Student: How does a nanobody grip a mostly helical patch where greasy side chains lie among arginines and a glutamate, charged groups that are costly to take out of water? The target is a nucleotidyltransferase domain-containing protein from the PVC group.

Target sequence: MIMRQVQQYVDRLADQFHPERVILFGSMAEGRATADSDVDLMVVMAGAQNGADRALEIRRRIPRSFPLDLIVKTPGEVRRGVQDRDGFICSVLERGKVLYEKRR

Starting nanobody: EVQLQASGGGLVQPGGSLRLSCAASGIIFSDYSNSWYRQAPGKQREVVATIFASGLILYQDSVEGRFTISRDMAKNTVYLQMNSLKPEDTAVYFCNAFQISDTSKQYWGQGTQVTVSS

Modelled complex:
């Protein structure tokens, strides 16, 4: 039920911003969500620079009906995290649920 | 005892293809993530491709579009299909199985040599 709303949000995000991937992580992805849990999304998107600014832009342009924590990373940042075994990035990739992935 | 056995290397001309295989015993890959690494002479070992337990796949920039990582869970085997090979792909290739949540669960295969002659 909430997952349908989340998927609709991700579909609109993908349509407007064309990310490589959108990954659900945190308690909701791991089946431990409570009524107070945020929806945690990592958006992997090409482009330079400041992921926090990009996250604010996405939140501004795409309305949502649920609490959302949104983190934006470039593909390079994700690859570097994997190479360095960064605990956060690797845990998202290992335990997250892919809600959108660009083909090609 | 956990063992990972990598195979499928060889000598190939530029533009050619090879398929590497890494079969496991002593563990079952379903709860693991797998990477292929490579190490060229005089260089540090680098990650080439990873398939995470979630099913998500990542590639090094230099191989994306040419290499494909996959798994066959029935055969407990991870593969690396390498197309459009270049001399700079020459290296010893290693397979790996790991869990981020438990750093004691990291296993390496012996390497298989890939040589791309120019």
């Amino acid at each position: 039920m909430i997952m349908r709303q989340v998927q609709q949000y991700v579909d609109r995000l993908a349509d407007q911003f064309h990310p490589e991937r959108v990954i659900l992580f945190g308690s909701m992805a791991e089946g431990r969500a409570t009524a107070d849990s945020d929806v945690d999304l990592m958006v992997v998107m090409a482009g330079a620079q400041n992921g926090a600014d990009r996250a604010l832009e996405i939140r501004r342009r795409i309305p949502r009906s649920f609490p959302l924590d949104l983190i934006v990373k470039t593909p390079g940042e994700v690859r570097r995290g994997v190479q360095d075994r960064d605990g956060f990035i690797c845990s998202v990739l290992e335990r997250g649920k892919v809600l959108y992935e660009k083909r090609r | 005892e956990v063992q990972l056995q990598a195979s499928g290397g060889g000598l190939v001309q530029p533009g050619g293809s090879l398929r590497l295989s890494c079969a496991a015993s002593g563990i079952i890959f379903s709860d693991y993530s797998n990477s292929w690494y490579r190490q060229a002479p005089g260089k540090q070992r680098e990650v080439v491709a990873t398939i995470f337990a979630s099913g998500l796949i990542l590639y090094q920039d230099s191989v994306e579009g040419r290499f494909t990582i996959s798994r066959d869970m029935a055969k407990n085997t991870v593969y690396l299909q390498m197309n459009s090979l270049k001399p700079e792909d020459t290296a010893v290739y290693f397979c790996n199985a790991f869990q981020i949540s438990d750093t004691s669960k990291q296993y390496w295969g012996q390497g298989t040599q890939v040589t791309v002659s120019s």

Tutor: It has to cover the nonpolar surface while leaving the charges either solvated or paired. All structures and binding outcomes here are predictions from a modelled interface, not measurements. Numbering runs sequentially along each chain, with no antibody scheme.

Student: Binder Leu56, in CDR2, rests against target Leu93 and Val98. What does Leu56Trp do?

Tutor: That mutant comes out behind in the prediction. It has no reliable placement on the target, so I can only infer that the indole is too bulky for this spot.

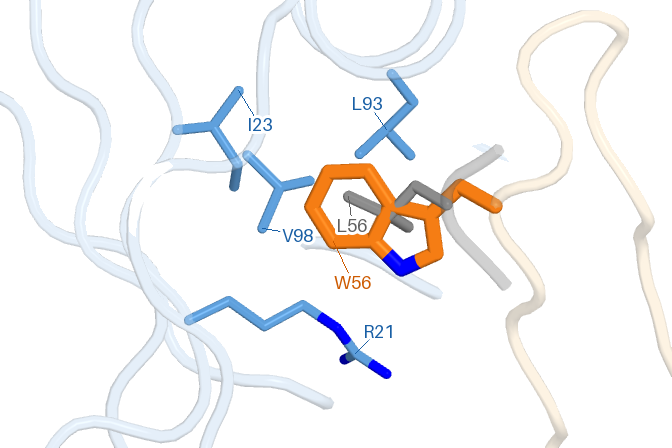
Leu56Trp beside target Arg21, Ile23, Leu93 and Val98, with the old side chain gray, the new one orange and target residues blue. Dashes in these pictures mark polar contacts in a single prediction; the text goes by what most predictions agree on, which may be fewer bonds.

Student: And Tyr59Phe? That CDR2 tyrosine only grazes target Arg79.

Tutor: The swap is predicted to be neutral. Phenylalanine grazes the same arginine, which suggests the hydroxyl contributes little. The parent sequence, meaning the best design so far, stays as it is.

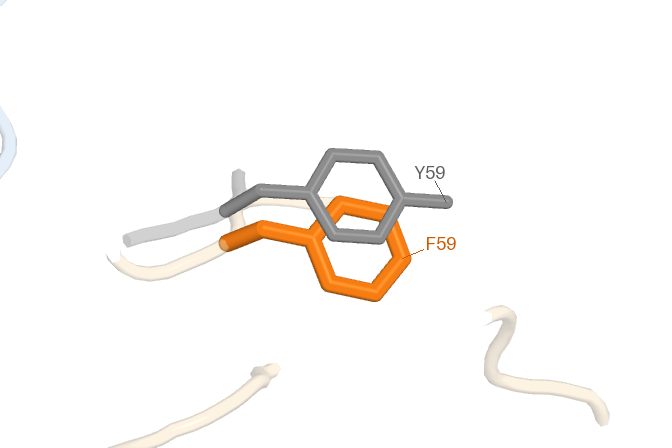
Close-up of Tyr59Phe on the binder.

Student: In CDR3, Phe98 lies against target Arg85. What about Phe98Trp?

Tutor: The modelled interface improves greatly, and Trp98 joins the parent sequence. It keeps the contact with target Arg85 and also reaches Cys90. The larger ring probably offers the arginine a broad aromatic face while covering more nonpolar surface.

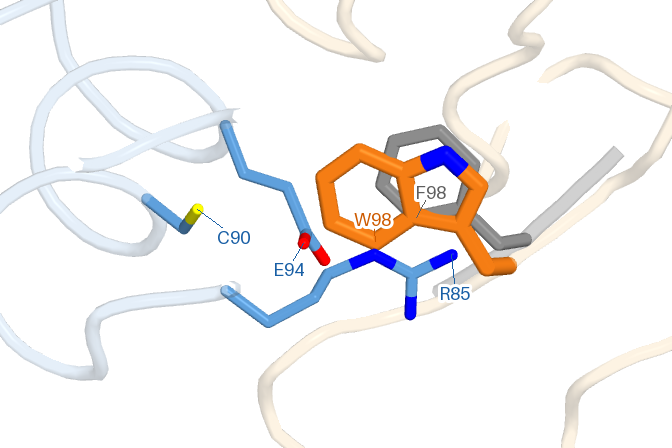
Phe98Trp with target Arg85, Cys90 and Glu94.

Student: Ser101, in the same loop, brushes target Glu94 and Arg95. How does Ser101Thr fare?

Tutor: It is predicted to be deleterious, so serine stays. Threonine makes the same faint contacts, which leave the setback unexplained.

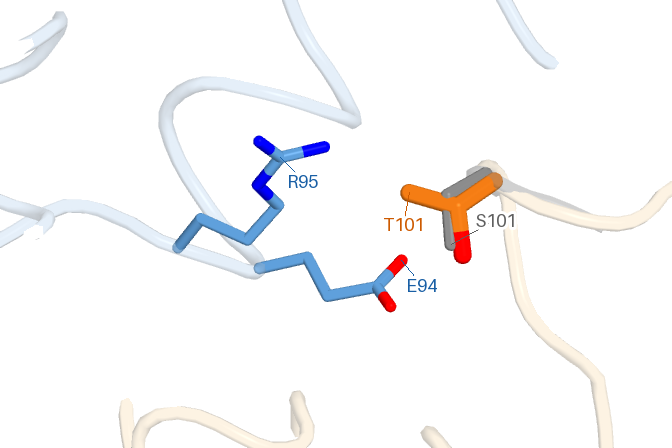
Ser101Thr with target Glu94 and Arg95.

Student: Suppose Ala53Ser comes with Trp98Phe. Ala53 in CDR2 hardly meets target Glu94, while Trp98 covers target Arg85 and Cys90.

Tutor: The pair comes out far behind in the prediction. Ser53 remains marginal, and Phe98 no longer reaches target Cys90. Binder Tyr37 also loses its hydrogen bond to target Arg85, and binder Leu56 its contact with target Ile23. The smaller ring is the likely cause, given the earlier single swap there, though the serine may contribute.

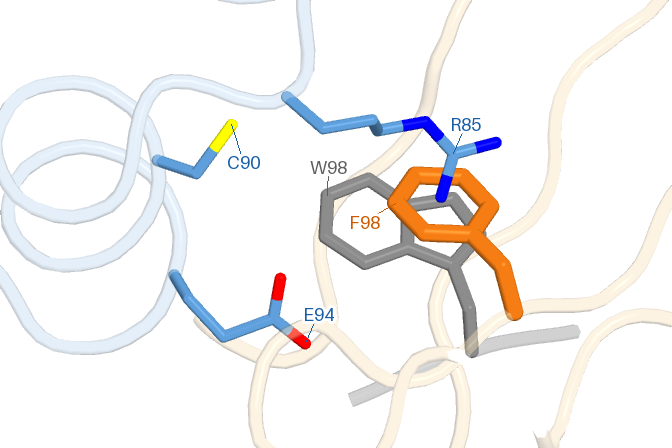
Trp98Phe with target Arg85, Cys90 and Glu94.

Student: Phe52 in CDR2 nestles among target Val82, Leu93 and Glu94. What happens with Phe52Tyr?

Tutor: The modelled interface deteriorates sharply, and no dependable arrangement of the complex emerges. The only addition is a hydroxyl, which may lack room or a hydrogen-bond partner in this largely nonpolar spot.

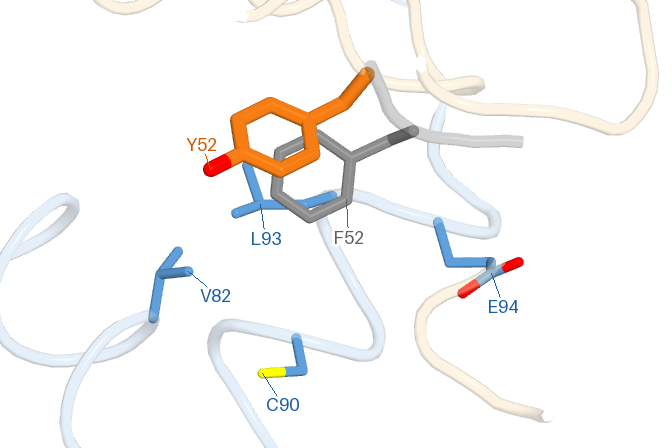
Phe52Tyr with target Val82, Cys90, Leu93 and Glu94.

Student: Nearby, Ser54 hydrogen-bonds to the backbone of target Leu93, and its own backbone bonds to that of target Glu94. How about Ser54Asp?

Tutor: It is predicted to be strongly deleterious, and the binding geometry becomes uncertain. Aspartate cannot donate a hydrogen bond as the serine hydroxyl can, and it would presumably bring negative charge close to backbone carbonyls and target Glu94.

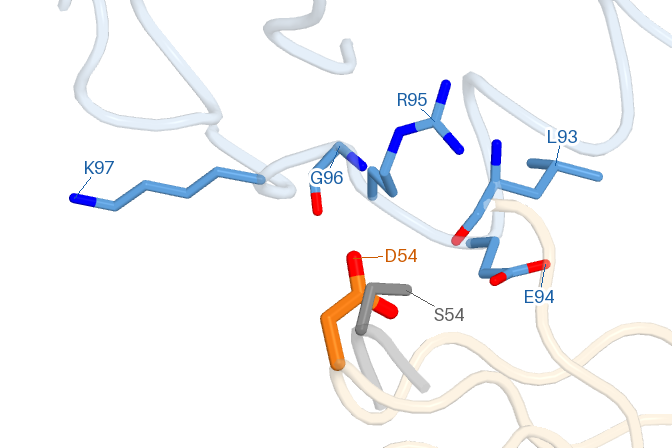
Ser54Asp laid onto the parent's pose, with target Leu93, Glu94, Arg95 and Gly96.

Student: Take Gln99Arg with Ile100Val, both in CDR3. Gln99 skims target Glu94. Ile100 lies on target Gly87, Cys90, Ser91 and Glu94, and its backbone hydrogen-bonds to that glutamate.

Tutor: This mutant comes out about level in the prediction, and neither swap is kept. Val100 retains everything except the contact with target Gly87, while Arg99 forms no salt bridge with the glutamate. Both changes may be minor, or they may offset each other.

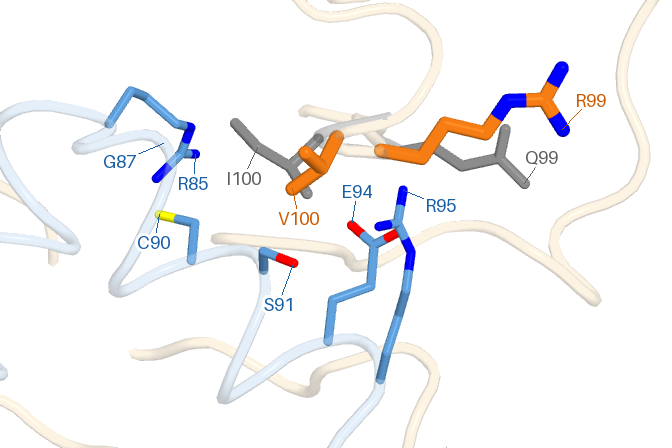
Gln99Arg and Ile100Val with target Gly87, Cys90, Ser91 and Glu94.

Student: What if Phe52Tyr is paired with Leu58Thr? Phe52 sits on target Val82, Leu93 and Glu94, and Leu58, also in CDR2, lightly touches target Arg21, Val78, Val82 and Leu93.

Tutor: Together they fall far behind in the prediction, with no trustworthy pose. Tyr52 alone does likewise, so the threonine evidently offers no rescue, and its own effect cannot be separated.

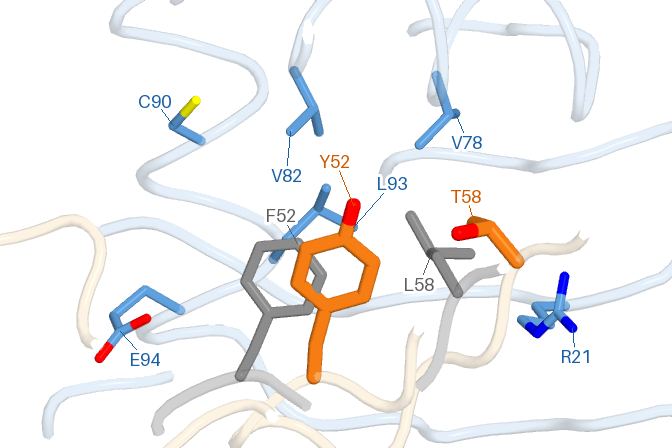
Phe52Tyr and Leu58Thr with target Arg21, Val78, Val82, Leu93 and Glu94.

Student: Back at binder Tyr59, on the fringe of target Arg79, what does Tyr59Arg give?

Tutor: The modelled interface deteriorates. The new side chain still only grazes target Arg79. Since phenylalanine is tolerated here, the cost may come from losing the ring or from putting two positive charges near each other.

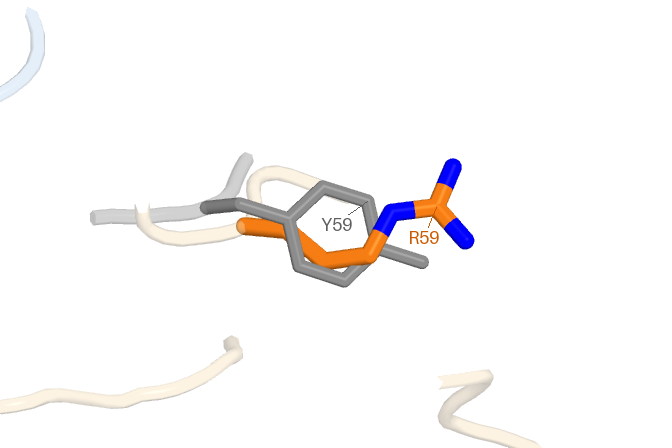
Close-up of Tyr59Arg on the binder.

Student: Ile57 in CDR2 makes only glancing contact with target Arg21. And Ile57Phe?

Tutor: That swap is predicted to be deleterious. The backbone of Phe57 does hydrogen-bond to target Arg21, so the contacts don't account for the result. An extra bond need not mean a better interface overall.

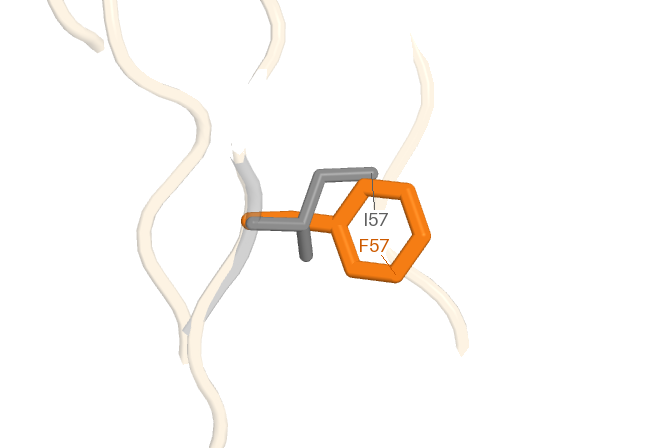
Close-up of Ile57Phe on the binder.

Student: What about Phe52Leu, replacing the ring that meets target Val82, Leu93 and Glu94?

Tutor: It comes out far behind in the prediction and cannot be placed with confidence. Leucine is nonpolar too, so greasiness alone seems insufficient. Taken with the tyrosine result, this points to a need for a flat ring without a polar tip.

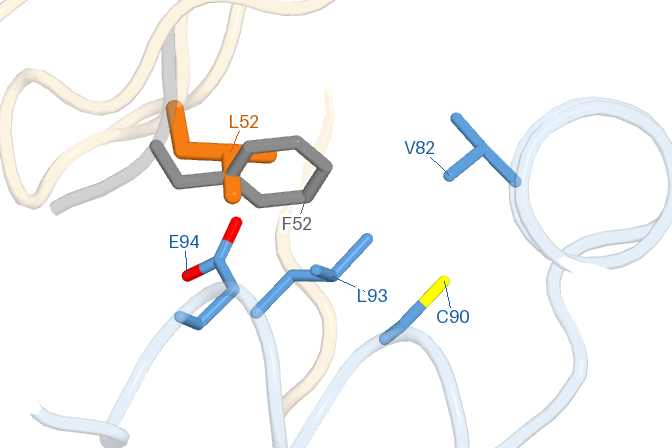
Phe52Leu with target Val82, Cys90, Leu93 and Glu94.

Student: And Thr50Ser with Phe52Pro? Thr50 in CDR2 just reaches target Val82, and Phe52 has the contacts I described.

Tutor: The modelled interface deteriorates severely, leaving no credible pose to inspect. Proline removes the aromatic ring and constrains the backbone, which fits the other losses at this position, although Ser50 could share the blame.

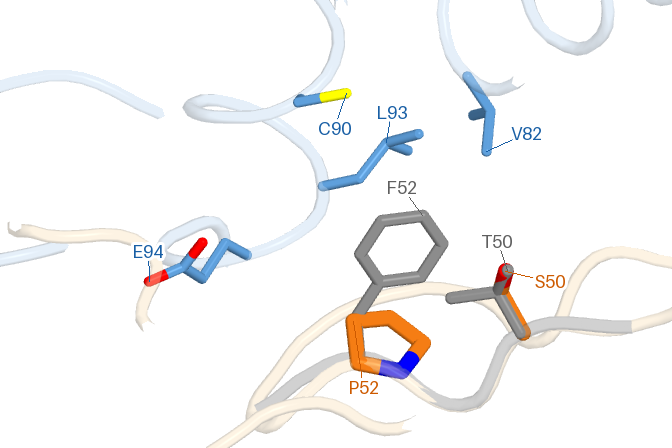
Thr50Ser and Phe52Pro laid onto the parent's pose, with target Val82, Cys90, Leu93 and Glu94.

Student: In the current parent sequence, Leu56 contacts target Arg21, Ile23, Leu93 and Val98. What does Leu56Ile do?

Tutor: It comes out far ahead in the prediction and is carried forward alongside Trp98. Ile56 gives up target Arg21 but keeps the nonpolar partners. Elsewhere, binder Ser54 settles against target Arg95, binder Leu58 against target Leu93, and binder Glu64 forms a salt bridge with target Arg104. Moving the branch nearer the backbone may let the whole loop seat better.

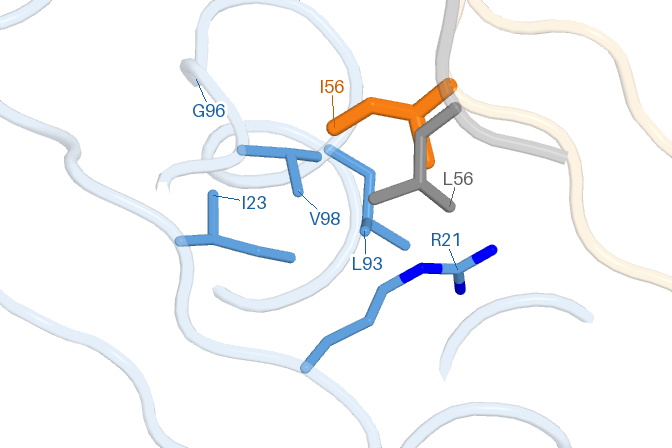
Leu56Ile with target Arg21, Ile23, Leu93 and Val98.

Student: Now consider Ile56Tyr with Trp98Gln. Ile56 touches target Ile23, Leu93 and Val98, and binder Trp98 lies over target Arg85 and Cys90.

Tutor: The combination is predicted to be strongly deleterious. The binder shifts, with Tyr56 against target Arg21, Ile23, Val44, Val78 and Leu93, and Gln98 without a lasting partner. Binder Ser54 gains contacts with target Leu93 and Gly96, but the framework loses hydrogen bonds from Tyr37 to target Arg85 and from the Arg45 and Val47 backbones to target Gln83. Added bulk at one end and a missing ring at the other plausibly tilt the binder, though neither swap is isolated.

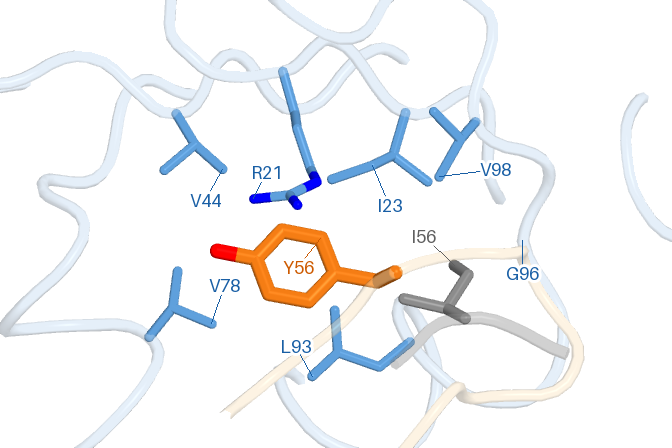
Ile56Tyr with target Arg21, Ile23, Val44, Val78 and Leu93.

Student: Ser54 still bonds to the backbones of target Leu93 and Glu94, and it leans on target Glu94 and Arg95. How does Ser54Thr do?

Tutor: The modelled interface deteriorates greatly. Threonine keeps the bond to target Leu93 but loses the backbone pairing with Glu94. Also gone are the contacts of binder Leu58 with target Leu93, binder Glu64 with target Arg104, and binder Ile100 with target Arg85. The extra methyl probably pries the loop away from a close fit.

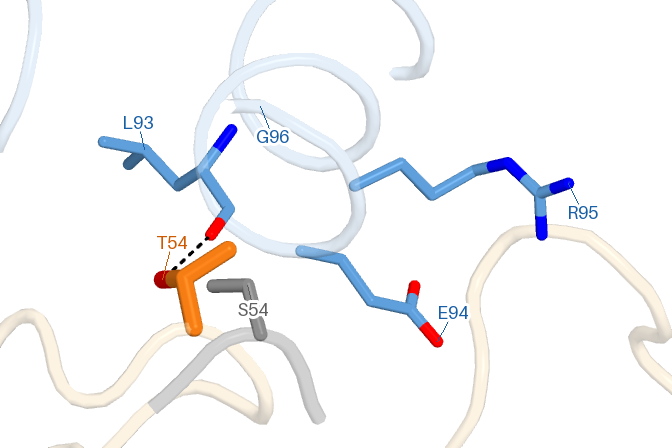
Ser54Thr with target Leu93, Glu94, Arg95 and Gly96.

Student: What about Ser101Thr with Gln106Asp? Ser101 brushes target Glu94 and Arg95, while Gln106, also in CDR3, hydrogen-bonds to target Arg85.

Tutor: This pair is predicted to be beneficial, and both swaps enter the parent sequence. Asp106 forms a salt bridge with target Arg85, which also gains a hydrogen bond from binder Asn96. Thr101 now rests on target Arg95, as binder Ser54 loses that contact. The charge pairing is a plausible driver, since Ser101Thr alone falls behind on an earlier parent, but no mutant tests Asp106 by itself.

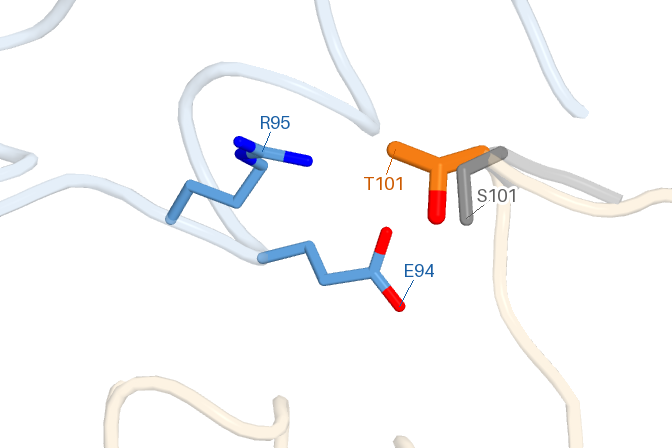
Ser101Thr beside target Glu94 and Arg95.

Student: Which design stands best overall?

Tutor: The one carrying Leu56Ile, Phe98Trp, Ser101Thr and Gln106Asp. It comes out far ahead of the start in the prediction, with a confidently modelled interface.

Final nanobody: EVQLQASGGGLVQPGGSLRLSCAASGIIFSDYSNSWYRQAPGKQREVVATIFASGIILYQDSVEGRFTISRDMAKNTVYLQMNSLKPEDTAVYFCNAWQITDTSKDYWGQGTQVTVSS

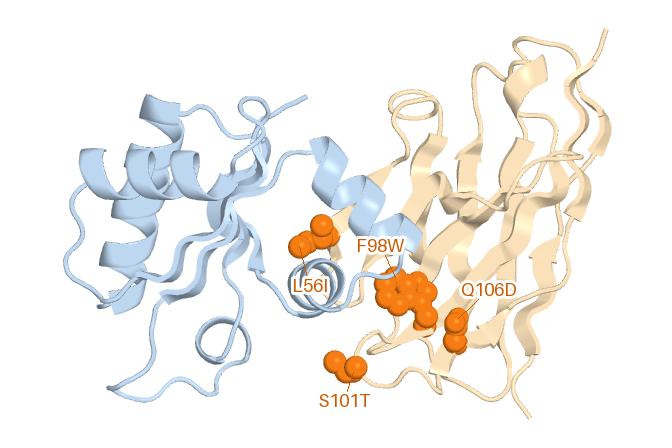
The whole final complex, with the target pale blue, the binder pale orange and side chains that differ from the start as orange spheres.

Student: So what does this target want from a binder?

Tutor: The predictions favor a closely fitted CDR2 around target Leu93. That means phenylalanine at binder position 52, a small serine at 54 to bond with the target backbone, and isoleucine at 56 against target Ile23, Leu93 and Val98.

In CDR3, they favor surrounding target Arg85 with the broad ring of Trp98 and polar partners, including Asp106, which is supported only in combination with Thr101. A branched nonpolar residue at 100 covers target Cys90 and Ser91. The framework takes part as well: Tyr37 bonds to target Arg85, the Arg45 and Val47 backbones to target Gln83, and Asp61 pairs with target Arg79.

They disfavor tyrosine or a nonaromatic residue at 52, charge or branching at 54, large rings at 56 or 57, arginine at 59, and a smaller side chain at 98. Where the fit is closest, even one added hydroxyl or methyl can be costly in the prediction.